Shaping a minibinder for a DUF806 family protein

A lone tryptophan sits in a loop at the site we are looking at today, next to strands that mix hydrophobic and polar side chains. Our target is a DUF806 family protein from Ligilactobacillus, and our binder is a helical miniprotein of 63 residues.

Here is the target: MAAAQRAQKIIKSLDLPIAHVYCFNWPPGTDLDDTSTTDVLITEVNDMPTTYGSDRSNEMEEIVAVNIFYASDSTVDFDKLEQPLLGAFEVQGWFCVYSPGHSIDPDTGQVTKVFQFKHLLRKDEI

And here is the starting binder: MSFYLNIFKFMLSPEEFEEFYRLFEEAARRRGLTPDTIRGPKAQHAFLWPLYQEFLRRRAARQ

Predicted structure:
């Protein structure tokens, strides 16, 4: 199962107020101008081997970006969505390595939040 | 647009980001778009993500 799909399962297990959780890219025919739902897009960010013990280590890296697109009229308390998400990822061995602050799009009023999570997978556990 | 450009800037060296930014400018120009005409964060991500993947393909081909 791909890393993005494993991340999708984690998010869906939390019963958060998220209408859709998509992997890789938006489905064909998605209305990208629709601001009425809170949606998540998960992408796989890659491919850097760990610098510690690289190429000879028992460890491999996976990185996913979890992109949260809040509905333009959302009243959600960000902590009430984002803190359970962070905790569930940490329980599954994913650690946030980059997360800039919330961004408000001036045209739509949509807030966007991104978390990049790293999962270190030991080779002897594959 | 600047939020997502900063995300990709984090993933790249300064020199790599300059090359990526030129791909972005060329793609926008070819479509008659400016950063101001790509409205909303979903559309912005959908525009930039394939360009980032193209940059990665070009970088790999230079190996």
């Amino acid at each position: 199962m791909a890393a993005a799909q494993r991340a999708q399962k984690i998010i869906k297990s939390l019963d958060l107020p998220i209408a859709h959780v998509y992997c890789f890219n938006w489905p064909p025919g998605t209305d990208l101008d629709d601001t009425s739902t809170t949606d998540v897009l998960i992408t796989e960010v890659n491919d850097m081997p760990t610098t510690y013990g690289s190429d000879r280590s028992n460890e491999m890296e996976e990185i996913v970006a979890v992109n949260i697109f809040y509905a333009s009229d959302s009243t959600v308390d960000f902590d009430k969505l984002e803190q359970p998400l962070l905790g569930a990822f940490e329980v599954q061995g994913w650690f946030c390595v980059y997360s800039p602050g919330h961004s408000i799009d001036p045209d739509t009023g949509q807030v966007t939040k991104v978390f990049q999570f790293k999962h270190l997978l030991r080779k002897d556990e594959i | 647009m600047s939020f997502y450009l900063n995300i990709f800037k984090f993933m790249l060296s300064p020199e790599e980001f300059e090359e990526f930014y030129r791909l972005f400018e060329e793609a926008a120009r070819r479509r008659g778009l400016t950063p101001d005409t790509i409205r909303g964060p979903k559309a912005q991500h959908a525009f930039l993500w394939p360009l980032y993947q193209e940059f990665l393909r070009r970088r790999a081909a230079r190996q």

Every structure and outcome you will see is computed, and none is measured in an experiment. Each design makes one mutation in the binder and is compared with the best design so far.

We begin in the first helix with phenylalanine 3 to histidine. The phenylalanine rests on the target's Pro100, Ser103 and Val114. Against the starting design, the mutation likely loses on binding. Histidine keeps Ser103 and hydrogen bonds to the target's Thr112, but gives up Pro100 and Val114, while the binder's Ile7 leaves Tyr98 and Pro100. One hydrogen bond apparently cannot repay that hydrophobic contact.

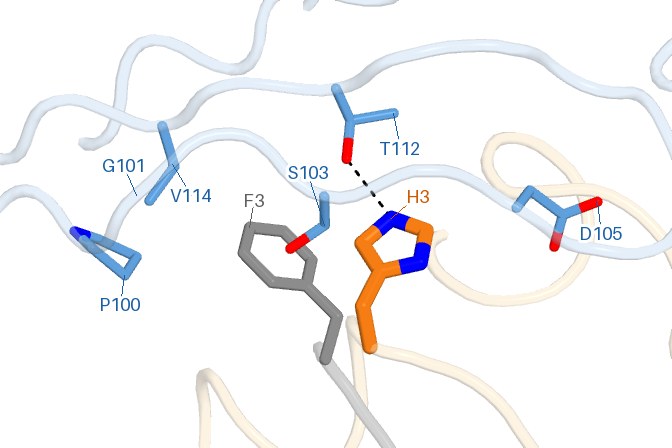
Phenylalanine 3 to histidine near Pro100, Thr112 and Val114, with the old side chain gray, the new one orange and target residues blue. The close-ups each come from a single predicted structure, whose polar contacts are dashed; the text counts only contacts that most of the models share.

Next is proline 41 to lysine, in the third helix. The proline lies against the target's Phe69, Asp105 and Gln110. For binding, the change is predicted to be very harmful. No reliable placement of the binder emerges, perhaps because a long, flexible chain cannot replace a compact, rigid ring.

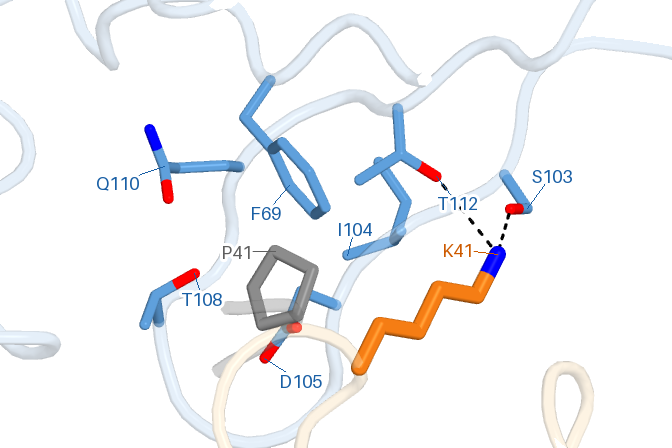
Proline 41 to lysine, with the target's Phe69, Asp105 and Gln110.

Along that helix, take tryptophan 49 to isoleucine. The tryptophan leans on the target's Thr43. The computed verdict is a loss. Isoleucine still reaches Thr43, and new contacts form elsewhere, though the binder's Ile7 slips off the target's Pro100. The contacts offer no clear explanation.

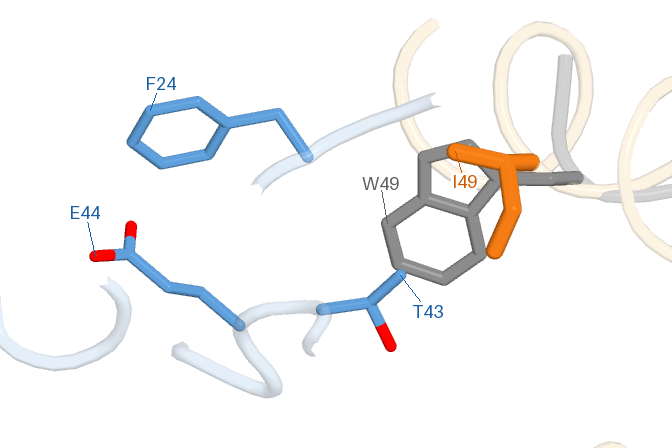
Tryptophan 49 to isoleucine, with the target's Phe24, Thr43 and Glu44.

Now consider alanine 46 to isoleucine, also in the third helix. The alanine just grazes the target's Trp26 and Leu32. Against the best design so far, this likely loses heavily. The binding arrangement becomes uncertain, suggesting too little room for a branched side chain, even beside hydrophobic neighbors.

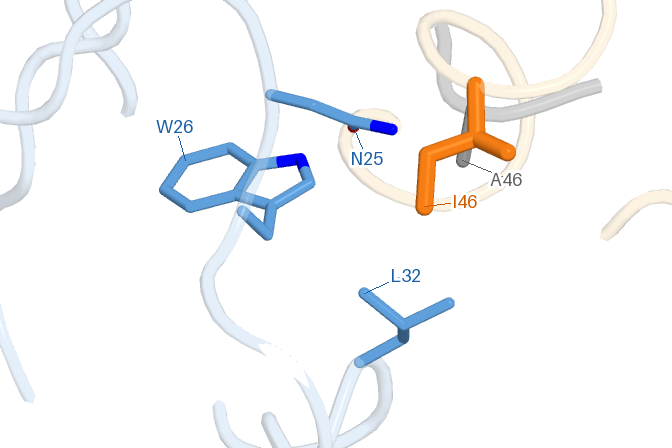
Alanine 46 to isoleucine, with the target's Trp26 and Leu32.

We turn to lysine 42 to phenylalanine. This lysine lies against the target's Trp26, Leu32 and Phe69, hydrogen bonds to the backbone of Asp34 and forms a salt bridge with Asp39. The mutation is expected to do great harm to binding. No convincing complex appears. Phenylalanine is hydrophobic like the lysine's stem, but presumably cannot replace its charged tip.

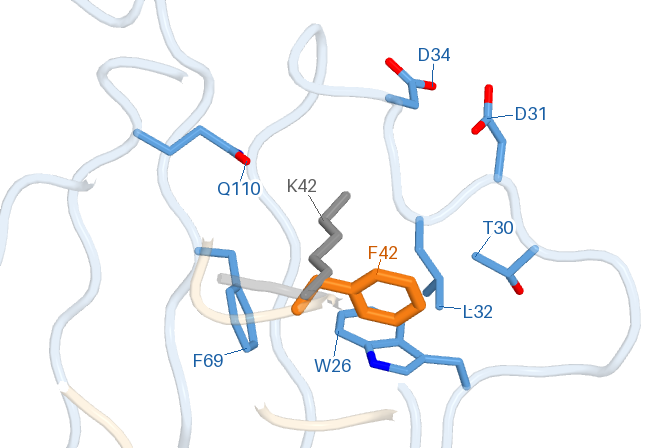
Lysine 42 to phenylalanine, laid onto the earlier design's pose, with the target's Trp26, Leu32, Asp34 and Phe69.

Back in the first helix comes tyrosine 4 to histidine. The tyrosine touches the target's Phe69. The predicted verdict is a loss. Histidine keeps that contact, but the binder's Ile7 parts from the target's Tyr98. A smaller, more polar ring may be a poorer partner for Phe69.

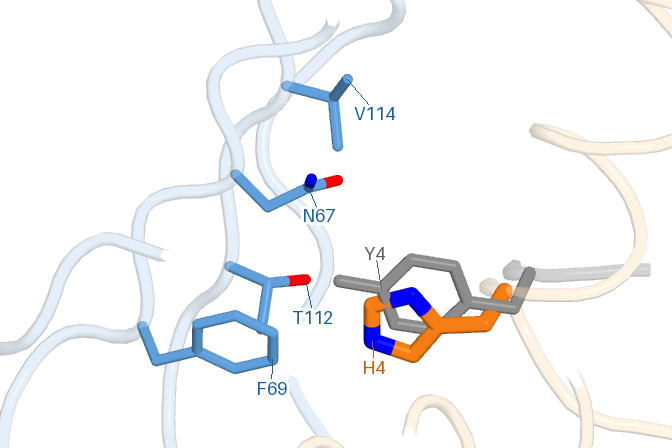
Tyrosine 4 to histidine, with the target's Asn67 and Phe69.

In the loop before the third helix, we have glycine 40 to tyrosine. The glycine only brushes the target's Asp105 and Thr108. This likely loses on binding by a wide margin. The binder finds no dependable position. The ring may be too bulky, or the turn may need glycine's backbone freedom.

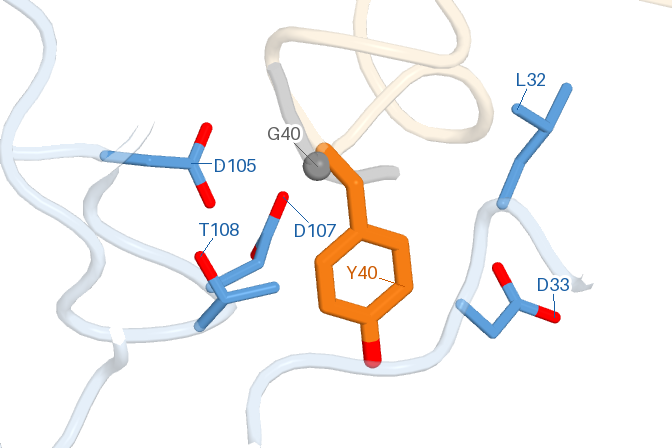
Glycine 40 to tyrosine, laid onto the earlier design's pose, with the target's Asp105, Asp107 and Thr108.

Then there is phenylalanine 10 to histidine, in the first helix. The phenylalanine rests on the target's Tyr98. For binding, the mutation is predicted to be beneficial. Histidine touches the same tyrosine, so the contacts do not explain the gain, though a polar ring may suit this spot. We carry His10 forward.

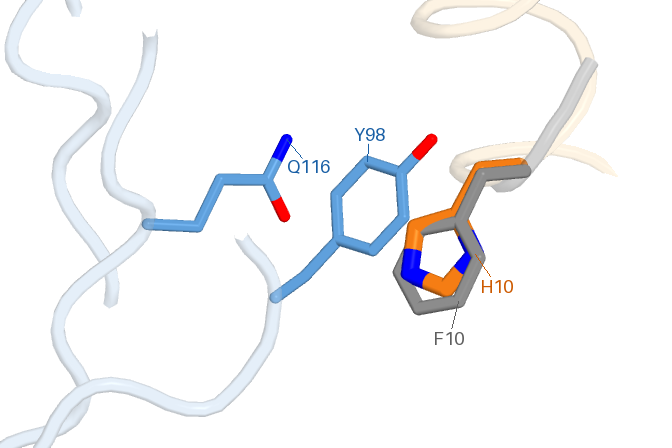
Phenylalanine 10 to histidine, with the target's Tyr98 and Gln116.

One helical turn away is isoleucine 7 to serine. The isoleucine nestles among the target's Tyr98, Pro100 and Val114. The computed verdict is a large loss. Serine hardly reaches Tyr98 and Val114, and the binder's Phe3 lets go of Pro100 and Val114. Although the binder's His10 gains a hydrogen bond to the target's Gln116, the hydrophobic cluster seems to come apart.

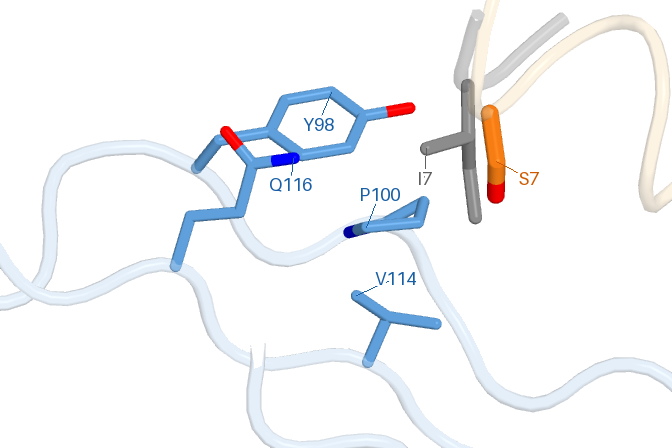
Isoleucine 7 to serine, with the target's Tyr98, Pro100, Val114 and Gln116.

Returning to the third helix, we try glutamine 44 to lysine. The glutamine, initially hydrogen bonded to the target's Asp105, now only skims it. Against the best design so far, this likely loses on binding. Yet lysine forms salt bridges with the target's Asp105 and Asp107, while the binder's Leu56 loses the target's Asp47. Pairing charges means stripping water from them, which may cancel the benefit here.

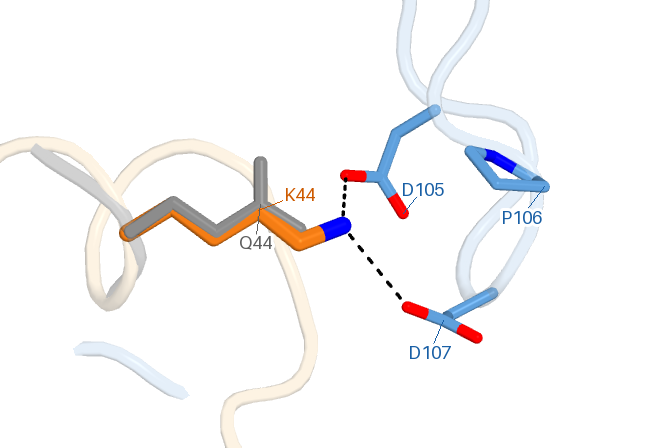
Glutamine 44 to lysine, with the target's Asp105 and Asp107.

Next door is alanine 43 to arginine. The alanine makes only glancing contact with the target's Leu32. The mutation is expected to help binding. Arginine lies along Leu32 and forms a salt bridge with the target's Asp33, and the binder's Tyr4 picks up the target's Val114. A long stem with a positive tip plausibly suits these adjacent hydrophobic and acidic residues. Arg43 joins His10 in the best design so far.

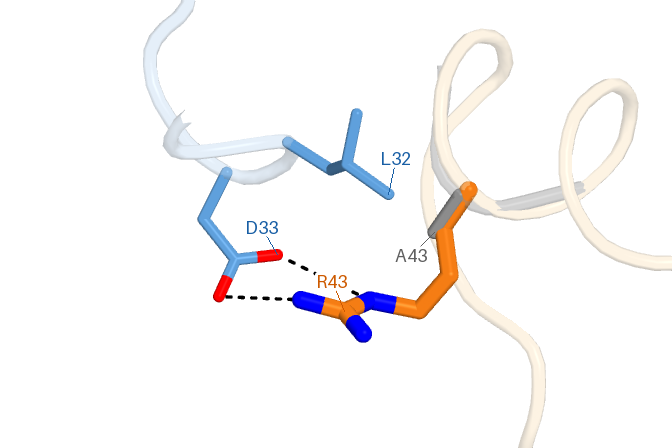
Alanine 43 to arginine, with the target's Leu32 and Asp33.

Now take proline 41 to isoleucine. The proline still sits against the target's Phe69, Asp105 and Gln110. The predicted verdict is a severe loss. As with lysine, no trustworthy complex forms. Since charged and hydrophobic replacements fare alike, proline's shape or its hold on the backbone is probably what counts.

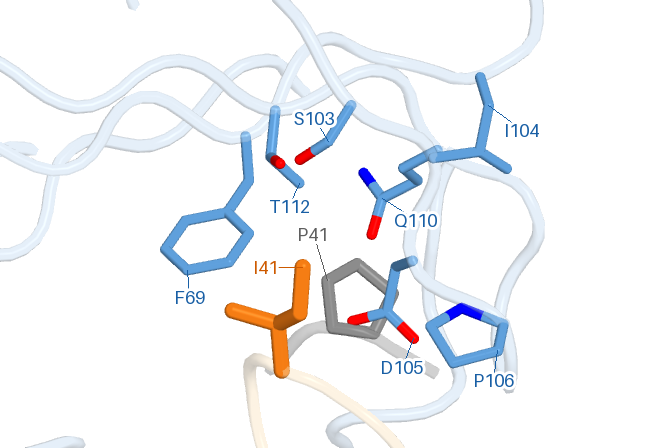
Proline 41 to isoleucine, with the target's Phe69, Asp105 and Gln110.

We also revisit the residue resting on the target's Thr43, with tryptophan 49 to asparagine. This likely ties on binding. Asparagine keeps Thr43, and contacts elsewhere are traded: the binder's Gln53 hydrogen bonds to the backbone of the target's Glu44, while the binder's Tyr4 loses Asn67 and Phe69. The large ring seems dispensable, though why asparagine fares better than isoleucine is unclear. We keep the tryptophan.

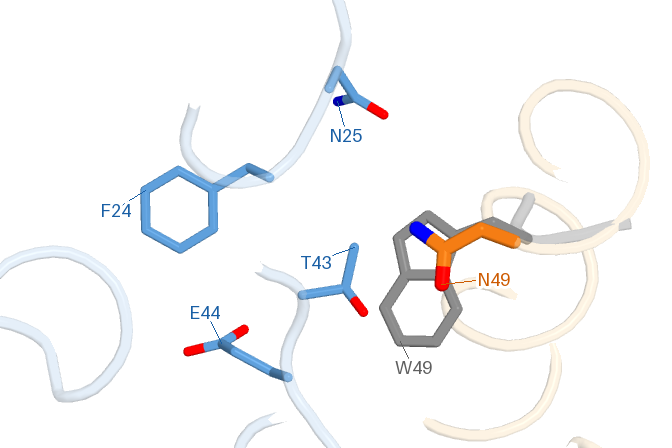
Tryptophan 49 to asparagine, with the target's Thr43 and Glu44.

In the first helix, consider methionine 11 to isoleucine. The methionine touches the target's Val45. For binding, this is predicted to be harmful. Isoleucine keeps Val45 and adds Gln116, but the binder's Phe3 loses the target's Thr112, and the binder's Tyr4 loses Asn67 and Phe69. Similar shifts accompanied the tie we just saw, so they are a doubtful explanation. Methionine's flexibility may simply fit better.

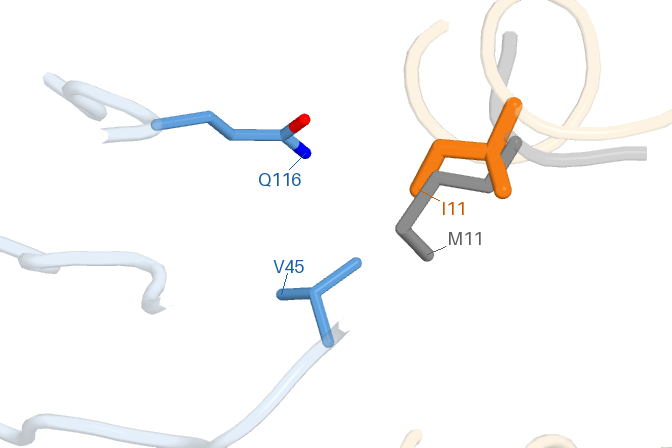
Methionine 11 to isoleucine, with the target's Val45 and Gln116.

Next comes lysine 42 to glutamate. The lysine still touches the target's Trp26, Leu32 and Phe69, and bonds with Asp39 and the Asp34 backbone. The computed verdict is a large loss. The binder has no well-defined placement. Glutamate would probably repel Asp39 and, like phenylalanine, lacks the positive tip this pocket appears to need.

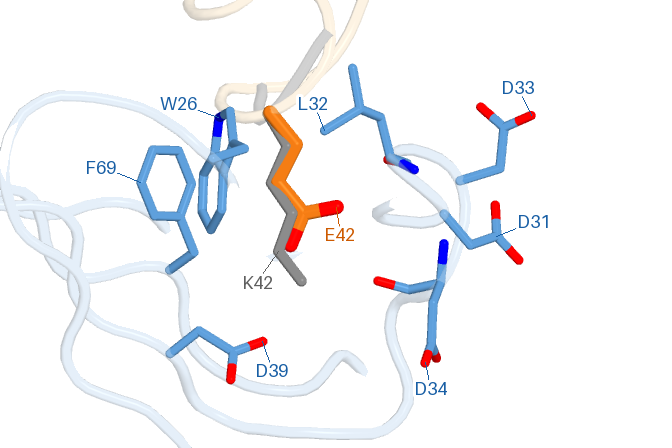
Lysine 42 to glutamate, laid onto the earlier design's pose, with the target's Trp26, Asp34 and Asp39.

Now look at tyrosine 4 to phenylalanine. By this point the tyrosine hydrogen bonds to the target's Asn67 and touches Phe69, Thr112 and Val114. Against the best design so far, this likely wins on binding. Phenylalanine keeps only Phe69 and Thr112, so added contacts are not the reason. Taken with the histidine result, this suggests a preference for a nonpolar ring. We keep Phe4.

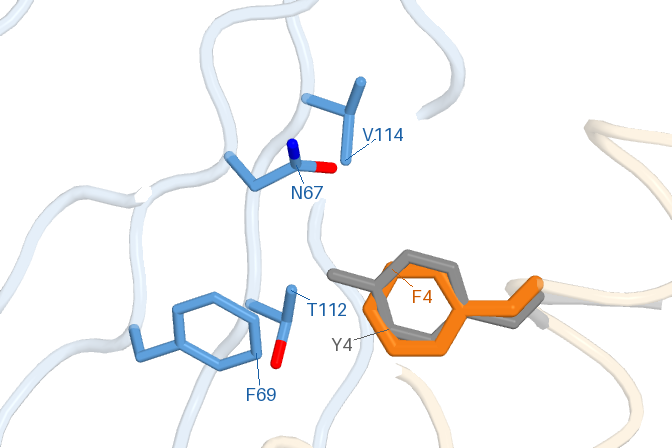
Tyrosine 4 to phenylalanine, with the target's Asn67, Phe69, Thr112 and Val114.

That gives us the best design overall, carrying Phe4, His10 and Arg43. It is predicted to bind far better than the start, and its modelled interface is a confident one.

Here is its sequence: MSFFLNIFKHMLSPEEFEEFYRLFEEAARRRGLTPDTIRGPKRQHAFLWPLYQEFLRRRAARQ

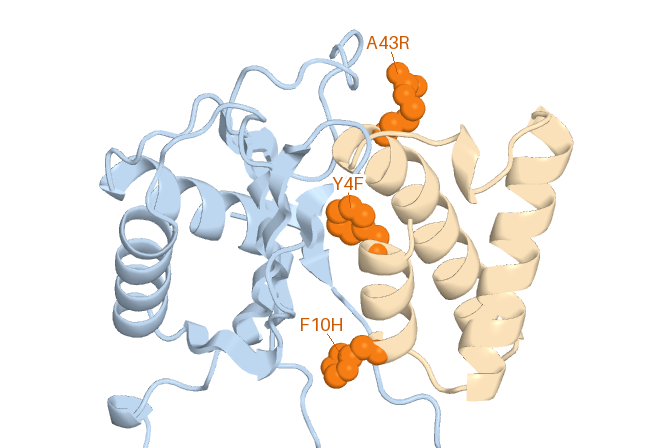
The whole final complex, with the target pale blue, the binder pale orange and the side chains that differ from the start as orange spheres.

So what does this target want? In the binder's first helix, the predictions favor substantial hydrophobic side chains: Phe3 and Ile7 over the target's Pro100 and Val114, Phe4 against its Phe69, and Met11 on its Val45. The more polar His10 is preferred beside the target's Tyr98.

Around the start of the third helix, they favor keeping Gly40, Pro41 and Ala46 compact, with Lys42 reaching the target's Asp39 and Arg43 reaching its Asp33. Binder position 49 accepts tryptophan or asparagine more readily than isoleucine.

The predictions argue against bulk at those compact positions, against removing the positive charge at 42, and against histidine at 3 or 4 or serine at 7. And as lysine at 44 shows, a new salt bridge alone does not guarantee better predicted binding.